# Side-chain recognition between a minibinder and a peptidyl-prolyl isomerase

The target was a peptidyl-prolyl cis-trans isomerase from Boreoeutheria.

Target sequence: MVNPTMFNISMDGEPLGSISFKLFADKVPKMAENFHALSIGEKGLGYKGSCFHRIILGFMCQGGDFTCHDGTGGRSICGEKFDDEGFILKHTGPGILSTANAGPNTNGSEFFTCTAKTEWLDGKHMVSGKLKEGMNIVEAMRHFGSRNGKTSKKITTADCGQI

Starting binder sequence: SRRLRRIFRELIELVEEMIEELKERGDEKDKLLIELLEDAVEDVKESDDDDEKKRLFSSARFDVVNFFPDAFSKKRREELFRKIREANRLP

A model of the two together, with the target as the first chain:
Amino acid sequence: MVNPTMFNISMDGEPLGSISFKLFADKVPKMAENFHALSIGEKGLGYKGSCFHRIILGFMCQGGDFTCHDGTGGRSICGEKFDDEGFILKHTGPGILSTANAGPNTNGSEFFTCTAKTEWLDGKHMVSGKLKEGMNIVEAMRHFGSRNGKTSKKITTADCGQI
Amino acid sequence: SRRLRRIFRELIELVEEMIEELKERGDEKDKLLIELLEDAVEDVKESDDDDEKKRLFSSARFDVVNFFPDAFSKKRREELFRKIREANRLP
């Protein structure tokens, strides 16, 4: 059983609020463990201090690149890309936690939280969890995004861990 | 550098060609990608910061590969990646 994860979000260094994710470890066990390990800072690696570098209005908020901070980096807890575990879960609407990748079997650390239904991603990206609490904080983050995803304020995970 | 600027112009042309391909297909599901790519090209054309241009193209590739994996052939995606990698090797 994997405990929910929690992210304390800041905007230009000022607290914005907290969001939490329930992880679907029964469906995507390796991805759930990877996300959890990076959320609690296992091996000194992970999401603490990283930014949501891309917030596309009407689509999603993307983060998890804790090495390059622009979507070109990140890594799994074990250091290497890992395989897709299946696509049973669907991108059904706001609050879905899904994985970013560079094609089949290239999972690392990048993720996105949907702010809309994104059904065309079904079968391409593993749904790994769902927002448990903090949809209002995600909506607040959206105000600092744009049509092309460039953020107007620096949106960071000031702290993260498990509940 | 003069070589980097030429590569940026070639990248703009490649992405604009990709945009036109999407528009000719007229698939409603490509509408968001068209907007993202058009905005990226506009931002590149308005920028005078070479590092910003590199980031903008890398973000465009990310969108194509990660969020719209069926929009373009593997050959097209590899062509884009090769050009971006060439640009990123230059100071």

All structures and binding outcomes described here were computed, and none was measured.

## 1. Position 66

Introduced into the starting design, N to S at position 66 was predicted to tighten binding greatly. In the binder's third helix, N66 had hydrogen-bonded to the backbone of target N101 and A102 and rested against N101. Serine kept the N101 bond and a main-chain bond to target H125 but gave up the rest. A short hydroxyl may have fitted this loop more comfortably than an amide, although the contacts alone did not explain the gain. This design became the running best.

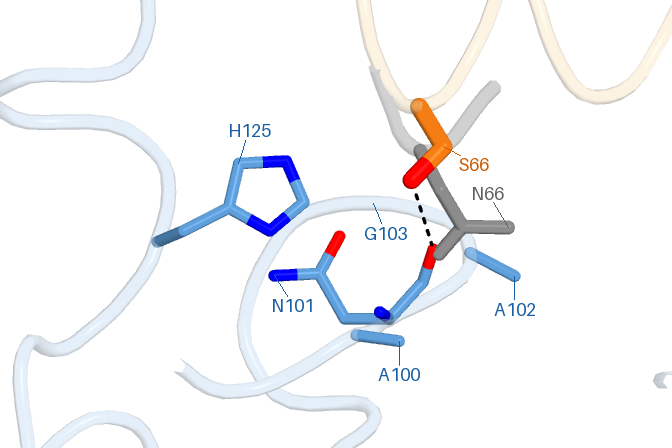
N to S at position 66 near target N101, A102 and H125, with the old side chain gray, the new one orange and target residues blue. Each close-up shows one of several predicted models, with close polar atoms joined by dashes; only those that persist from model to model count as bonds in the text.

## 2. Position 32

In the model, binding after L to W at position 32 fell below that of the running best. From the second helix, L32 had lain against target F59 and W120. Tryptophan kept both and reached target G58, while other contacts appeared, including binder F68 with target F59. The interface gained contacts without benefit, perhaps because the large indole was awkward to accommodate. Leucine stayed.

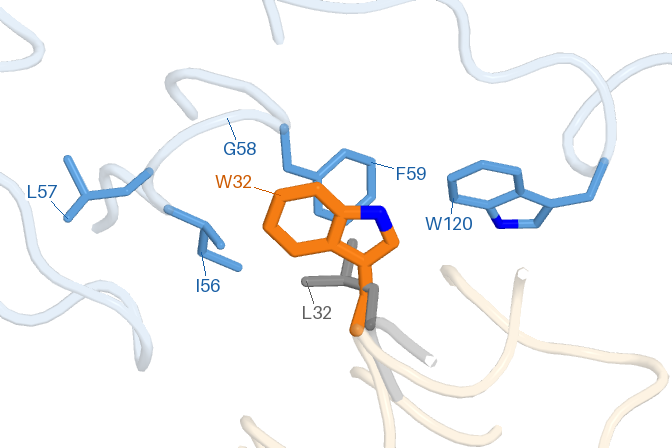
L to W at position 32, with target G58, F59 and W120.

## 3. Position 29

With K to D at position 29, the predicted interaction was essentially unaffected. Neither side chain at this second-helix site held a steady contact with the target, which probably explained why reversing the charge mattered so little. The swap was not kept.

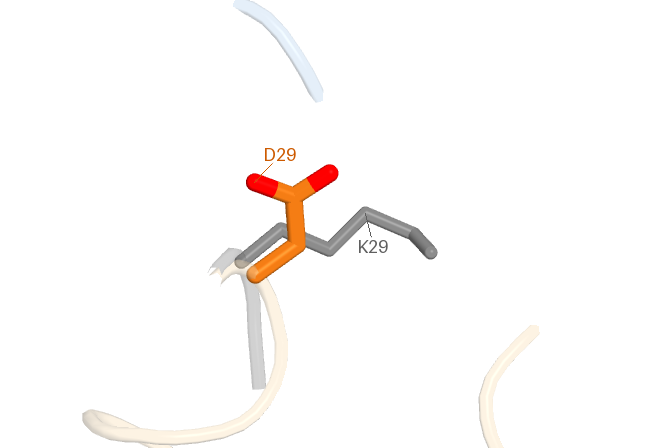
K to D at position 29, with no target residue near enough to be drawn.

## 4. Positions 32 and 68

Modelling placed L to I at position 32, combined with F to V at position 68, below the running best. Binder L32 and F68, the latter in the loop after the third helix, had both touched target W120. Neither branched replacement made a steady contact. The binder shifted, forming a few contacts elsewhere but losing the bonds from its S66 to target N101 and H125. Loss of the hydrophobic grip on W120 was a plausible cause, though the two swaps could not be separated. Both were dropped.

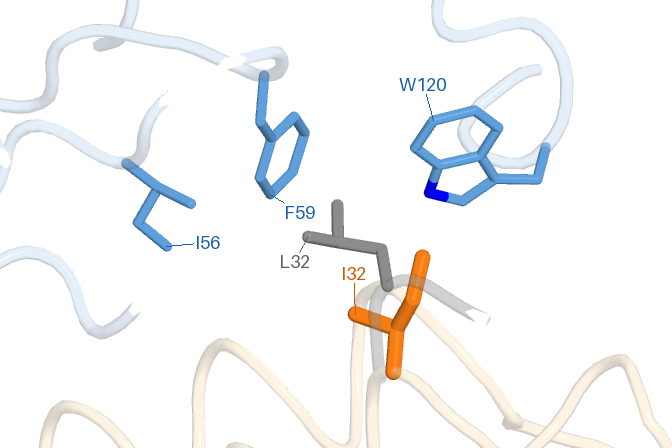
L to I at position 32, with target I56, F59 and W120.

## 5. Position 35

Built into the running best, E to R at position 35 tightened predicted binding. This second-helix glutamate had paired with target R147 in the starting design but no longer held a steady contact. Arginine lay against R147 and hydrogen-bonded to the backbone of target L57 and R147. Its guanidinium group is a good donor to carbonyl oxygens, and those bonds apparently outweighed the closeness of two positive charges. The swap was carried forward.

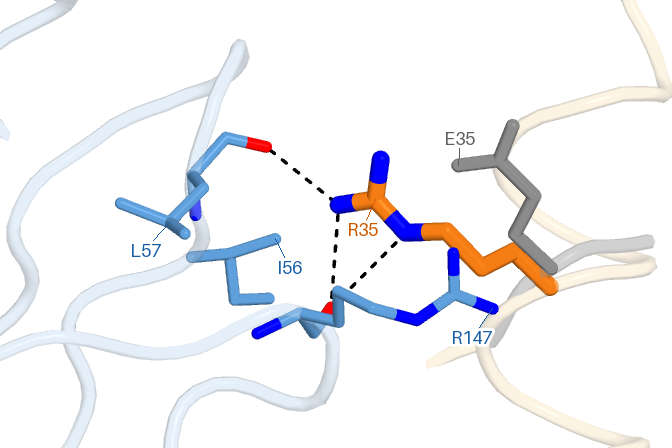
E to R at position 35, with target I56, L57 and R147.

## 6. Positions 39 and 59

Computed binding rose after D to E at position 39 and S to T at position 59. In the second helix, the longer E39 kept the salt bridge to target R147 and added packing against target N148. In the third, T59 only grazed target R54, to which serine had hydrogen-bonded. Glutamate's extra reach offered the readier explanation, but neither swap was tested alone. Both entered the running best.

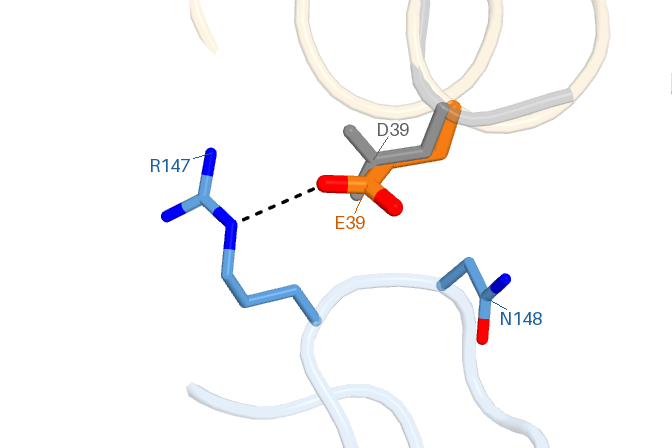
D to E at position 39, with target R147 and N148.

## 7. Position 63

With D to A at position 63, the interaction was predicted to be strongly disfavoured. D63, in the third helix, had formed a salt bridge with target R54, and alanine's methyl group left that arginine without its partner. A new bond from binder E39 to the backbone of target N148 evidently did not compensate. Aspartate was retained.

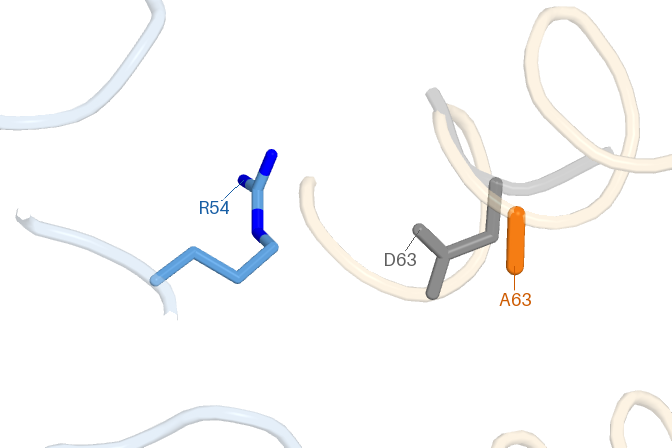
D to A at position 63, with target R54.

## 8. Positions 43, 62 and 77

Together, D to H at position 43, F to Y at position 62 and R to K at position 77 were modelled as binding better than the running best. Binder F62, in the third helix, had only brushed the target, whereas tyrosine hydrogen-bonded to target Q62 and the backbone of N101. H43, in the second helix, kept aspartate's bond to target N148 but lost its salt bridge to K150. Position 77, in the fourth helix, made no steady contact before or after.

Binder E39 also gained packing against target R147. The tyrosine hydroxyl seemed well suited to its polar surroundings, but the credit belonged to the set, and all three swaps were kept.

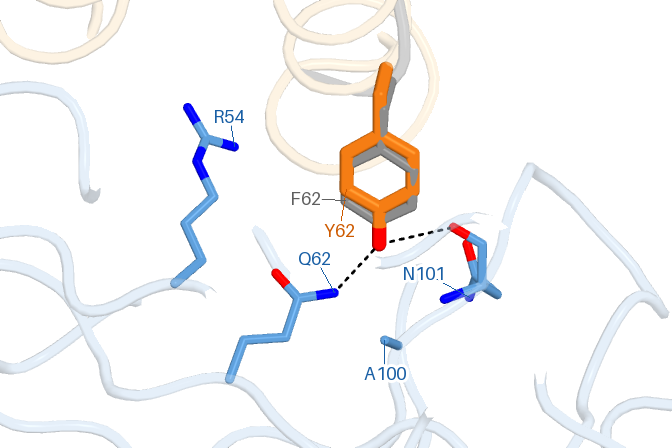
F to Y at position 62, with target R54, Q62, A100 and N101.

## 9. Position 67

Introduced into the running best, F to Y at position 67 left predicted binding about the same. F67, at the end of the third helix, sat among target F59, M60, F112, L121 and H125, with a main-chain bond to W120. Tyrosine preserved all of this and added packing and a hydrogen bond with target Q62. The cost of burying a hydroxyl in a largely hydrophobic pocket may have offset the new bond. Phenylalanine stayed.

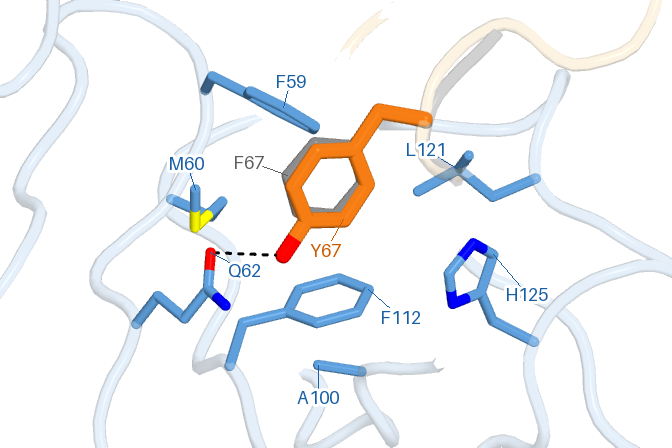
F to Y at position 67, with target F59, M60, Q62, F112, L121 and H125.

## 10. Position 68

In the model, binding dropped sharply after F to L at position 68. Leucine still touched target W120, but the neighbouring binder F67 lost contact with target H125, while binder V65 gained one with target A102. A flat ring against W120 may have helped seat F67 in a way that an aliphatic group could not. The swap was discarded.

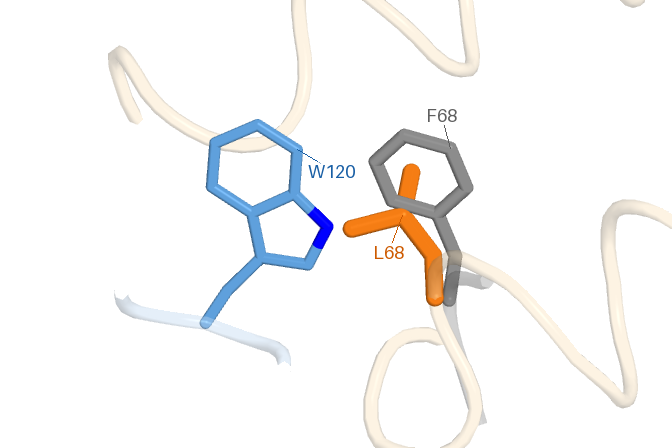
F to L at position 68, with target W120.

## 11. Positions 43, 66 and 68

With H to S at position 43, S to H at position 66 and F to W at position 68, the computed interaction was strongly disfavoured. Binder S43 lost the bond to target N148. H66 rested on target A102 and kept the main-chain bond to H125, but lost the bond to N101. W68 touched target F59 as well as W120. The two missing hydrogen bonds were plausible causes, although this step could not apportion the loss. None of the swaps was kept.

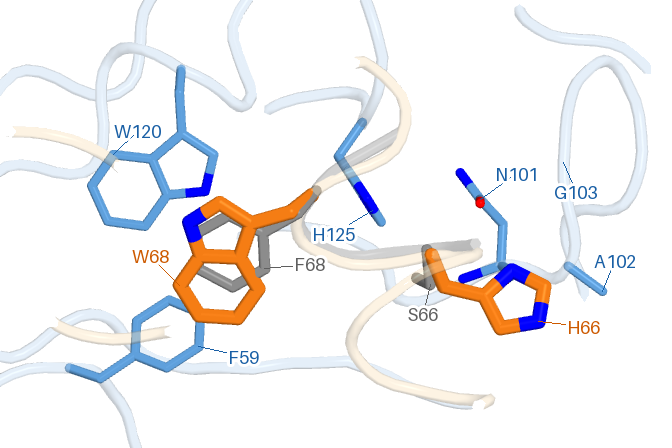
S to H at position 66 and F to W at position 68, with target F59, N101, A102, W120 and H125.

## 12. Positions 35 and 67

Modelling put R to Y at position 35, paired with F to M at position 67, far below the running best. Binder Y35 lay against target R147 and N148 without arginine's backbone bonds, and binder E39 lost its salt bridge to R147. M67 still touched target F59, M60 and F112, but not L121 or H125. The polar network and the pocket had both lost contacts, so either swap could have been responsible. Both were dropped.

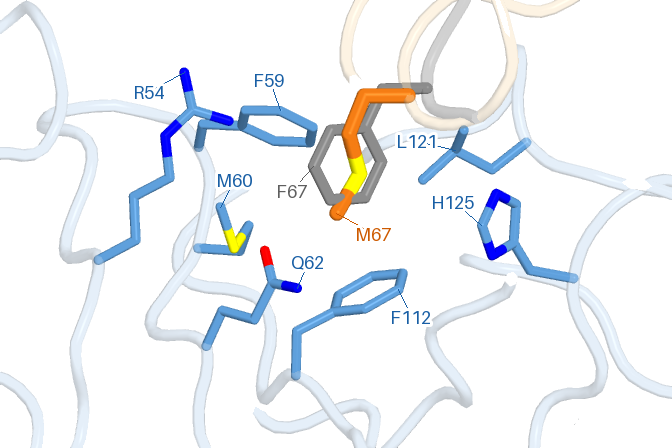
F to M at position 67, with target F59, M60, F112, L121 and H125.

## 13. Positions 62, 67 and 70

Built into the running best, Y to F at position 62, F to L at position 67 and D to L at position 70 greatly loosened predicted binding. Binder F62 touched target Q62 but lacked tyrosine's two hydrogen bonds. L67 packed against only target F59, suggesting an underfilled pocket. In the binder's loop, L70 merely leaned on target K124, where aspartate had formed a salt bridge. Any of these losses could have contributed, and the running best stood.

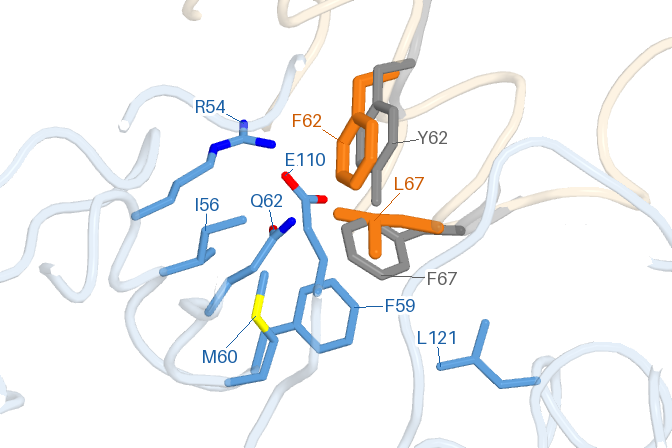
F to L at position 67 and Y to F at position 62, with target R54, F59, M60, Q62 and L121.

## 14. Positions 32 and 70

Computed binding fell steeply after L to V at position 32 and D to W at position 70. Binder V32 still reached target F59 and W120. W70 lay against target W120 and K124 but could not replace the salt bridge, and binder F67 lost its main-chain bond to W120. Added hydrophobic surface seemed a poor exchange for those polar links, though the smaller valine may also have contributed. Neither swap was retained.

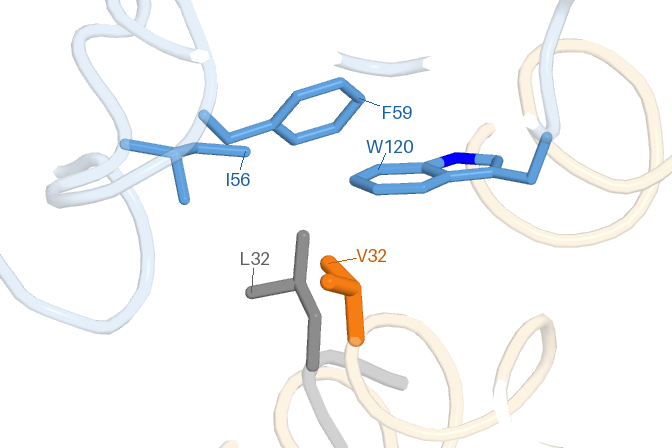
L to V at position 32, with target I56, F59 and W120.

## 15. Position 36

With L to F at position 36, the interaction was predicted to be strongly disfavoured. L36, in the second helix, had touched target I56 and N148, and phenylalanine kept only I56. Nearby, binder E39 gained a hydrogen bond to target N148 but stopped packing against R147. The rigid ring probably fitted this space poorly and disturbed its neighbours. Leucine stayed.

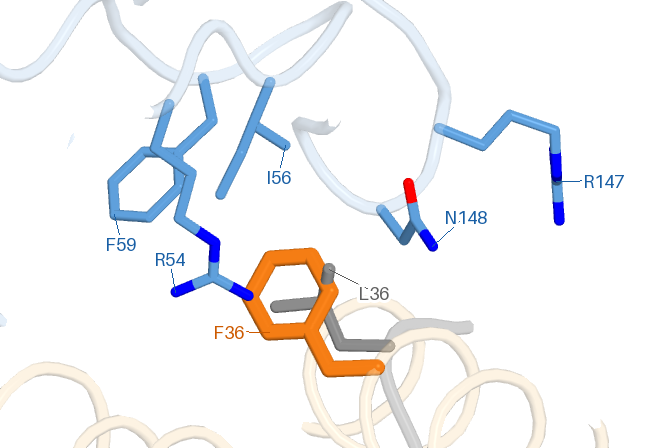
L to F at position 36, with target I56, R147 and N148.

## 16. Position 63

Modelling placed D to N at position 63 below the running best. Asparagine hydrogen-bonded to target R54 in place of the salt bridge, and binder Y62 gained contact with that arginine. The penalty was milder than with alanine, suggesting that a neutral hydrogen bond supplied part of what the charged pair provided. Aspartate was again retained.

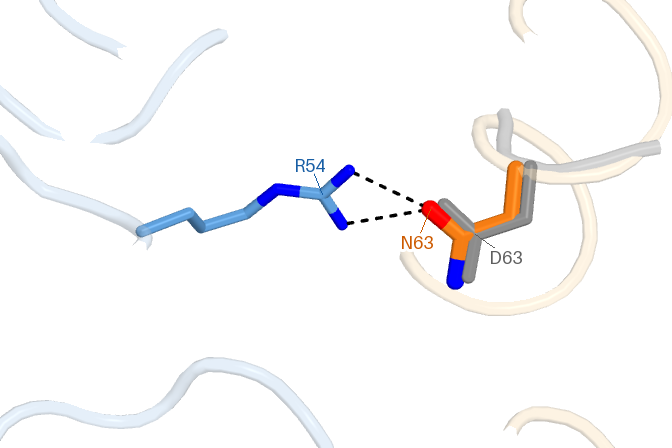
D to N at position 63, with target R54.

## 17. Position 68

Introduced alone, F to W at position 68 roughly preserved predicted binding. Tryptophan kept the contact with target W120 and added F59, while binder E39 lost packing against target R147. Set beside the leucine result, this suggested that the site preferred an aromatic ring. It also pointed to the swaps at 43 and 66 as the likelier source of the loss in step 11. Phenylalanine stayed.

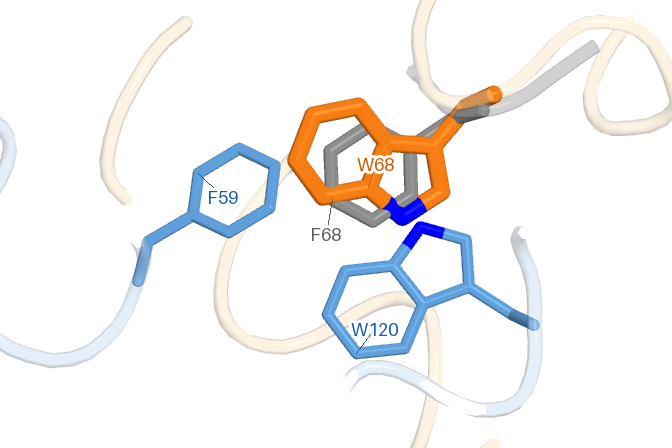
F to W at position 68, with target F59 and W120.

## The overall best design

The design from step 8 was the best overall, with a confidently modelled interface and predicted binding far better than at the start. It carried the swaps to R35, E39, H43, T59, Y62, S66 and K77.

Final binder sequence: SRRLRRIFRELIELVEEMIEELKERGDEKDKLLIRLLEEAVEHVKESDDDDEKKRLFSTARYDVVSFFPDAFSKKRKEELFRKIREANRLP

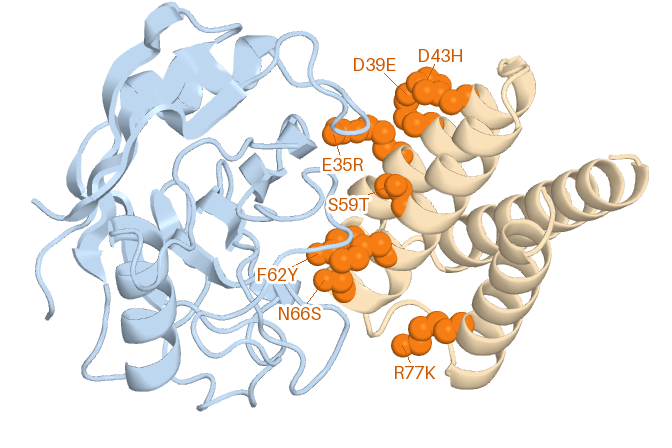
The final complex, with the target pale blue, the binder pale orange and side chains that differ from the start as orange spheres.

## What the target asked of a binder

The predictions favoured an aromatic core: F or Y at binder position 67, in the pocket lined by target F59, M60, F112, L121 and H125, and F or W at 68, against target W120. Leucine was preferred at 32, beside target F59 and W120, and at 36, beside target I56.

Around that core, they favoured an acid at binder position 63 for target R54, a small serine at 66 for the target's N101 backbone, and arginine at 35 for its L57 and R147 backbone. Support for binder E39 (with target R147), H43 (with target N148), Y62 (with target Q62 and N101) and D70 (with target K124) came only from combined swaps.

The changes to avoid were removing the charge at 63, placing large rings at 32 or 36, and making 68 aliphatic. Aliphatic residues at 67 also fared badly, though only in combinations. Throughout, predicted binding appeared to depend more on fit and well-placed polar partners than on the sheer number of contacts.